Side-chain swaps in a minibinder for a DUF2442 protein

The target is a bacterial DUF2442 domain-containing protein.

Target sequence: MKPHHHVSDLKFENDFLIVTIDGETKRYALKEISPILLNAPTAARNIFDISPSGYGIHWPVLDEDISIDGLLGIRHAPHRKKESALSNRLAQ

Starting binder, 86 residues: QRLRRLSADELVEALDPYLSVEFVEQLIDFLEEYDFEESYRAVFEEERRLVRRNPGGVRDHLRRFLRMNDSLRDVVQRYYEERIAQ

Modelled complex:
Amino acid sequence: MKPHHHVSDLKFENDFLIVTIDGETKRYALKEISPILLNAPTAARNIFDISPSGYGIHWPVLDEDISIDGLLGIRHAPHRKKESALSNRLAQ
Amino acid sequence: QRLRRLSADELVEALDPYLSVEFVEQLIDFLEEYDFEESYRAVFEEERRLVRRNPGGVRDHLRRFLRMNDSLRDVVQRYYEERIAQ
Repeated sequence: MKPHHHVSDLKFENDFLIVTIDGETKRYALKEISPILLNAPTAARNIFDISPSGYGIHWPVLDEDISIDGLLGIRHAPHRKKESALSNRLAQ
Repeated sequence: QRLRRLSADELVEALDPYLSVEFVEQLIDFLEEYDFEESYRAVFEEERRLVRRNPGGVRDHLRRFLRMNDSLRDVVQRYYEERIAQ
């Protein structure tokens, strides 16, 4: 099953989050994306879980979550299909 | 009835009396009524696995799920408005 995003190589430098998303290395200022991470001890910053499907990153010590779509600036506005919920389950 | 947009934490609090593995699976079935990109299948299957593996952690898994994607949260709020808050 194809992941939603491929996320790897997460690290912190100079109050920036550095991460590779879908083959591209991105750099995000912590003050813009998470004041919680900005003000956190280094040890707490370095304890994180990247979701296997690539939808987000969770910091258990800090109880902070960052959306991968949010980092990329992607917004979706999905529409309800005309098919019933039962029909959807049968088609899987 | 339509409500103002709730945060992920507010929505989980509103859903708290109903939480179970079965309930989260119903939410995911409802999400699948929407035309999310094919790659969201991995997201939905991951959430199913997390709650099945740890039923005592359903609240925490759902809260993280809703925090990580605004479109998922908006659709789950639609579920709450249509099926619970009437």

Every structure and outcome here is computed, and none is measured.

The first trial makes F30L and A42V in the template, the best design so far. Binder F30 rests against target R80, and A42 against target M1 and P3. The variant is predicted to bind worse. L30 only grazes R80, while V42 trades P3 for target S53, and binder E82 loses its salt bridge to R80. Either swap could be responsible.

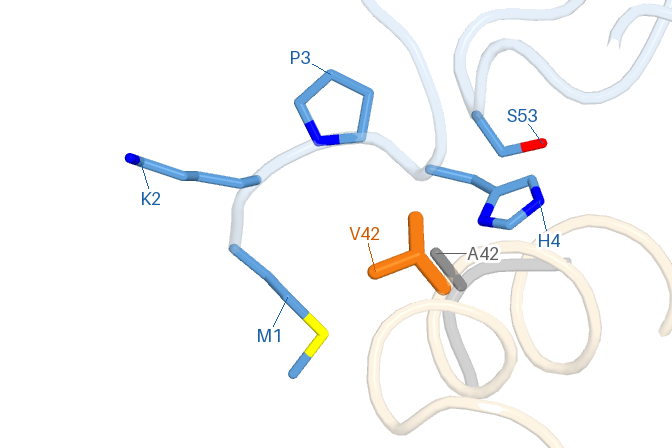
A42V near target M1, P3 and S53, with the old side chain gray, the new one orange and target residues blue. Each close-up shows one of several predicted models, with close polar atoms joined by dashes; the text counts only contacts that most of the models share.

The second trial pairs S39E with Y40L. Both original residues touch target H4; S39 hydrogen-bonds to it, and Y40 to target D69 and H76. The computed verdict is a large loss. The replacements still meet H4, but those hydrogen bonds vanish. Leucine lacks tyrosine's reach and hydroxyl, which probably contributes.

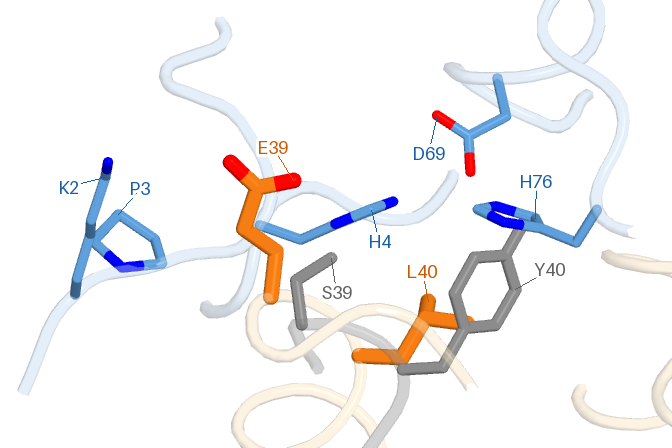
S39E and Y40L with target H4, D69 and H76.

The third trial combines Y34D and A42L. The binder's loop residue Y34 lies along target P78, H79 and R80, while A42 meets target M1 and P3. Predicted affinity stands far below the template's. D34 forms a salt bridge with R80 but leaves P78 and H79, and binder E32 and E33 lose their bonds to this stretch. L42 adds target K2. A charge pair seems a poor substitute for the broad ring, though the leucine may share the blame.

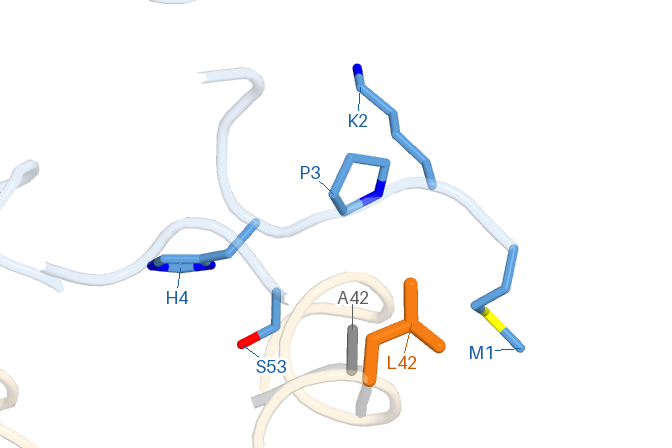
A42L beside target M1, K2 and P3.

The fourth trial makes E32H and E33S. Both glutamates hydrogen-bond through their backbones to target K81, and E33 also pairs with target R80. Modelled binding holds about steady. The salt bridge goes but the backbone bonds survive, suggesting that the main chain matters most here.

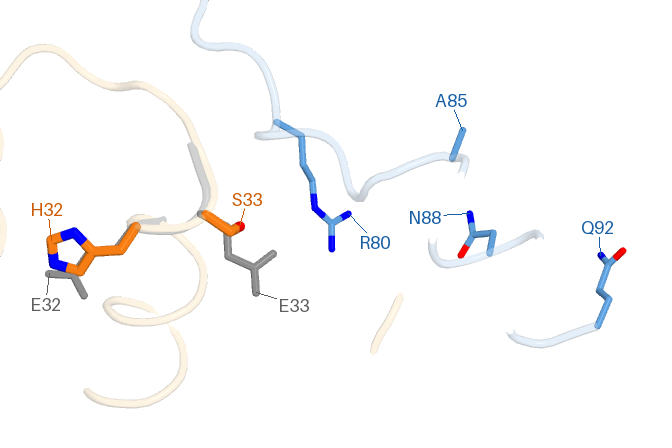
E32H and E33S with target R80, A85 and N88.

The fifth trial tests D29L and E45Q. Binder D29 has no lasting contact with the target, and E45 touches target M1. The pair is predicted to be roughly neutral. L29 stays clear and Q45 keeps M1, so neither negative charge appears essential.

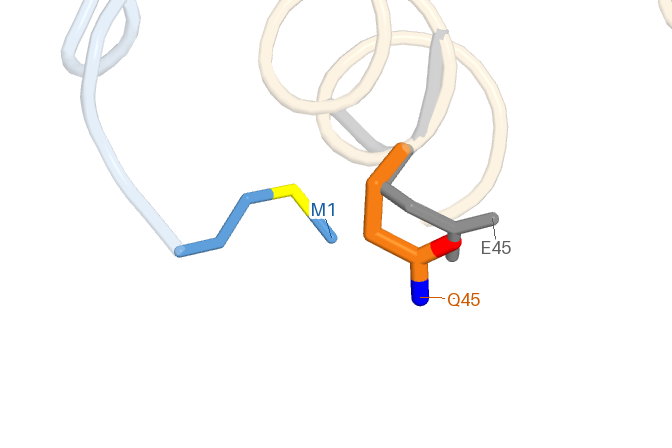
E45Q beside target M1.

The sixth trial joins V43Y and M68I. Binder V43 sits against target H4 and Y55. M68 spans target Y55, G56, H58 and D65, and its backbone bonds to target S67. This interface is predicted to be much weaker. Y43 loses H4, while I68 keeps only Y55 and S67. The bulky ring may crowd the site, or the branched isoleucine may fit its helix poorly.

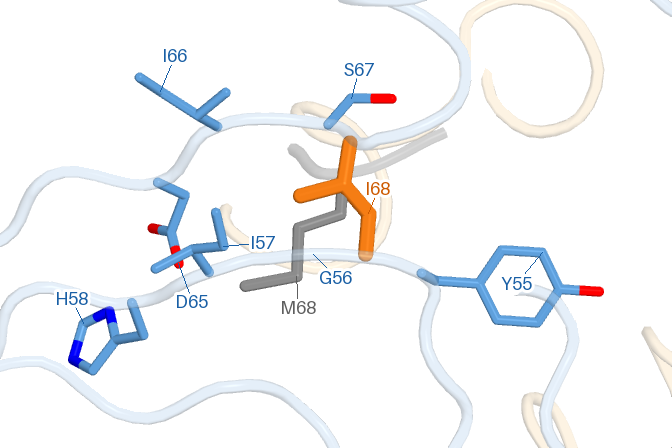
M68I with target Y55, G56, H58, D65 and S67.

The seventh trial makes E32Y and E46R. Binder E32 bonds to target K81 through its backbone. E46 lies against target S51, P52 and S53, hydrogen-bonding to the side chain and backbone of S53. The prediction is a heavy loss. Y32 keeps its bond, but R46 retains only P52. Arginine cannot accept hydrogen bonds as a carboxylate does, making it the likelier cause.

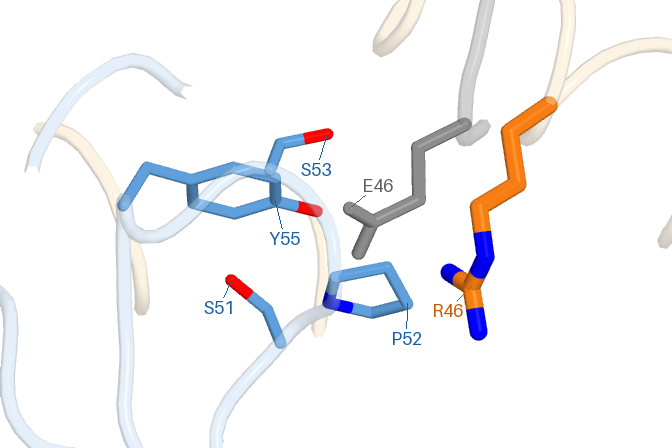
E46R with target S51, P52 and S53.

The eighth trial combines D35E and Y40T. Binder D35 touches target H79 and bonds to its backbone, while Y40 reaches target H4, D69 and H76. Expected affinity falls far below the template's. No reliable bound arrangement emerges, so the new contacts are unknown and any explanation is doubtful.

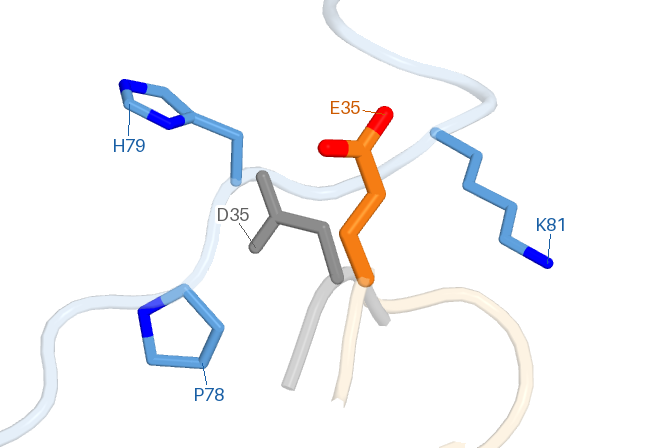
D35E near target P78, H79 and K81.

The ninth trial pairs E37P with R59Y. The binder's loop residue E37 just brushes target H76, and R59 has no persistent contact. Predicted binding improves, and both swaps enter the template. P37 settles against H76, while Y59 remains off the interface. Proline may also stiffen the loop ahead of the third helix, but its effect cannot be separated from the tyrosine's.

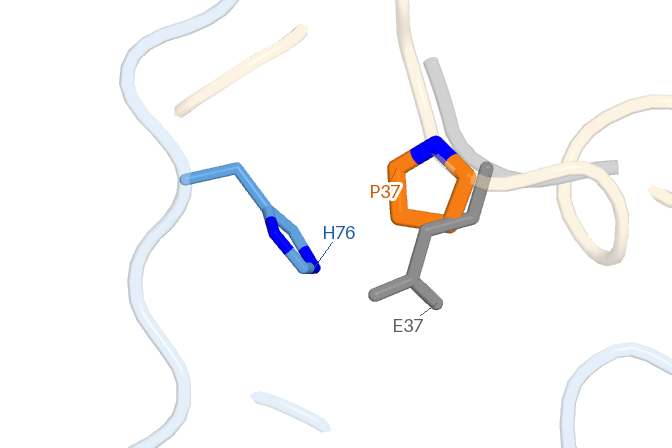
E37P beside target H76.

The tenth trial tests A42M and E47Y. Binder A42 touches target M1 and P3, and E47 skims target Y55. The pair comes out as a predicted setback. M42 loses P3, binder E45 loses M1, and Y47 finds no stable partner. A longer side chain at 42 may displace the target's N-terminus.

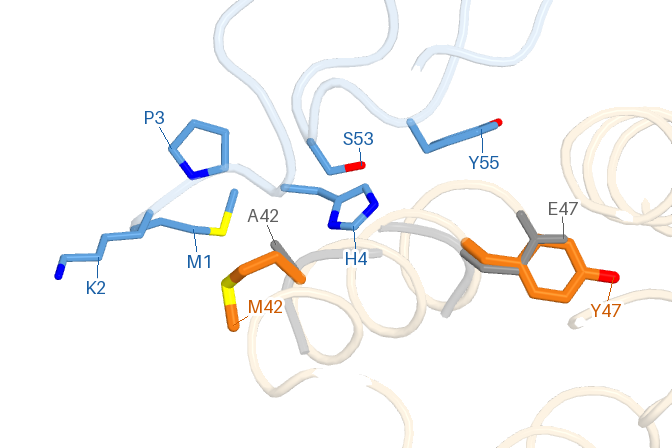
A42M and E47Y with target M1, P3 and Y55.

The eleventh trial makes R63K and N69L. Binder R63 forms a salt bridge with target D63, and binder N69 now only brushes target D69. The variant is predicted to bind about as well as the template, which is kept. K63 preserves the bridge, so either positive side chain seems to serve. L69 meets target Y55 with no evident net benefit.

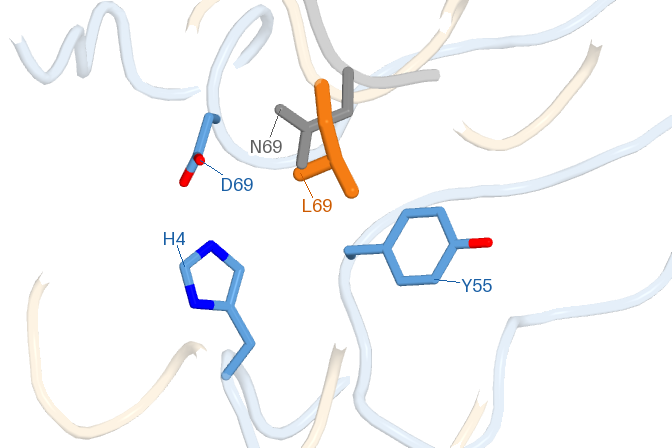
N69L with target H4, Y55 and D69.

The twelfth trial joins Y34Q and S39G. Binder Y34 covers target P78, H79 and R80, here also hydrogen-bonding to R80, while S39 touches and bonds to target H4. The computed verdict is a large loss. Q34 keeps only P78, and G39 bonds to H4 through its backbone alone. Lost ring surface is a plausible cause, and glycine may also loosen the helix.

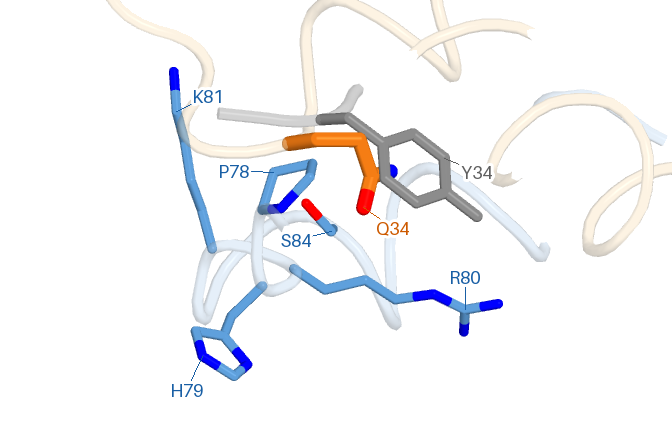
Y34Q with target P78, H79 and R80.

The thirteenth trial makes R64G and R67M. Binder R64 leans on target H58, while R67 forms salt bridges with target D63 and D65 and bonds to the D63 backbone. Predicted affinity stands well below the template's. G64 loses contact and M67 scarcely reaches D65. This acidic strand probably needs a positive partner, although a helical glycine could add to the cost.

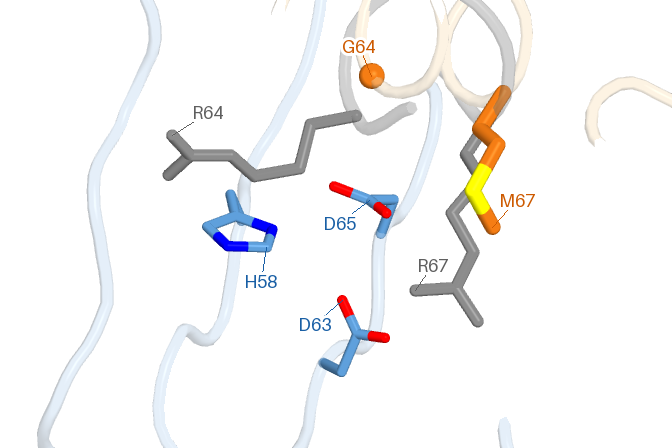
R64G and R67M with target H58, D63 and D65.

The fourteenth trial pairs E33G with A42L. In this template, binder E33 makes just its backbone bond to target K81, and A42 meets target M1 and P3. Modelled binding deteriorates. G33 keeps the bond, but L42 loses P3, and binder F30 slips off target R80. Both glycine's flexibility and leucine's bulk are suspects.

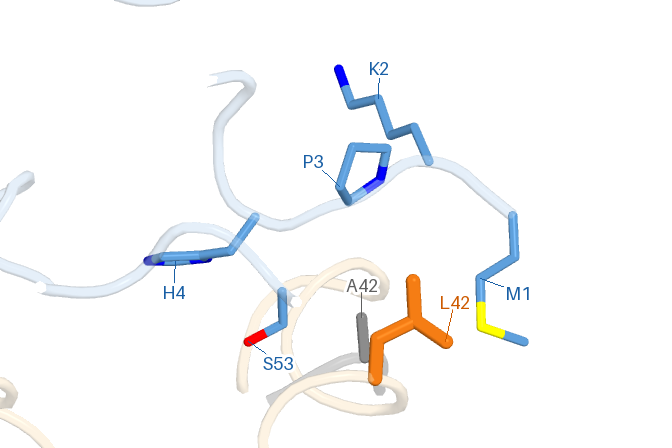
A42L with target M1, P3 and H4.

The fifteenth trial combines D35E and Y40R. Binder D35 touches target H79 and K81, bonding to the H79 backbone through both main chain and side chain. Y40 lies against target H4 and H76 and bonds to target D69. The pair is predicted to hurt binding. E35 loses the side-chain bond, and R40 pairs with D69 but leaves both histidines. The drop is smaller than with D35E and Y40T, perhaps because arginine can reach D69, though the templates differ.

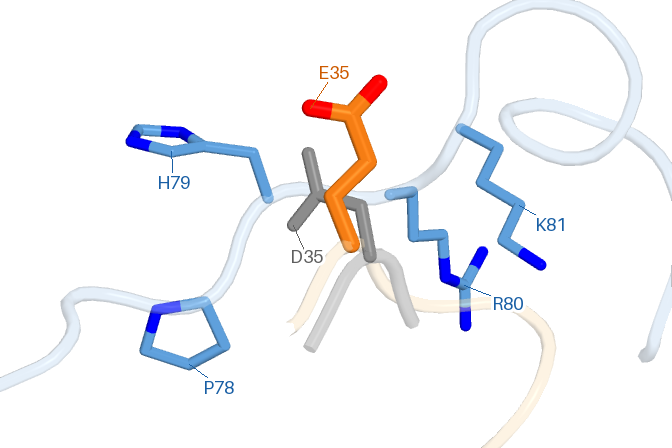
D35E with target P78, H79 and K81.

The sixteenth trial makes E47L and M68A. Binder E47 skims target Y55, while M68 spans target Y55, G56, H58 and D65 and bonds through its backbone to target S67. The variant is predicted to bind better and becomes the template. L47 has no lasting target contact. A68 touches Y55 and S67 and keeps the backbone bond, and binder R64 gains target D65. Alanine may let the helix seat more comfortably, though L47 could help indirectly. Since I68 made the same contacts, the sixth trial's loss more likely reflects branching or V43Y than the absence of methionine.

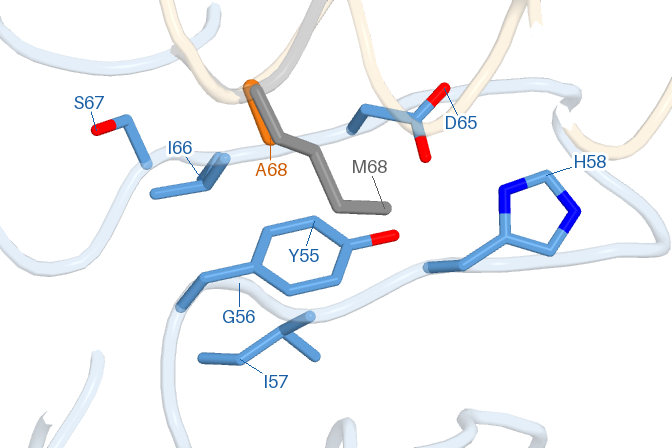
M68A with target Y55, H58, D65 and S67.

The best design carries E37P, E47L, R59Y and M68A. It is predicted to bind far better than the start, with a confidently modelled interface.

Final sequence: QRLRRLSADELVEALDPYLSVEFVEQLIDFLEEYDFPESYRAVFEELRRLVRRNPGGVYDHLRRFLRANDSLRDVVQRYYEERIAQ

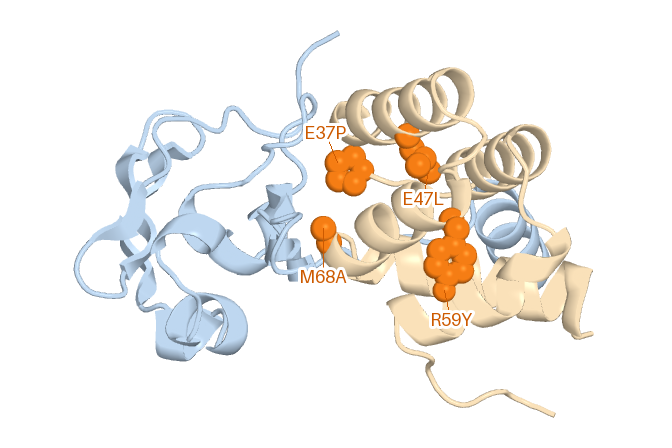
The final complex, target pale blue and binder pale orange, with changed side chains as orange spheres.

Because every swap came in a pair, preferences at single positions are inferences. The predictions favor tyrosine at binder position 34, along target P78 to R80, and a short aspartate at 35 for the target H79 backbone. They favor S39 and Y40 around target H4, D69 and H76, a carboxylate at 46 for target S53, and arginines at 64 and 67 facing target H58, D63 and D65. Compact side chains appear to suit binder positions 42, 43 and 68, near the target's N-terminus and Y55, and proline suits 37. Binder positions 32 and 33 seem to contribute mainly backbone bonds, and 63 tolerates lysine.

The predictions argue against enlarging 42 or 43, reversing the charge at 46, removing it at 67, putting glycine in the interface helices, or trading either interface tyrosine for a salt bridge.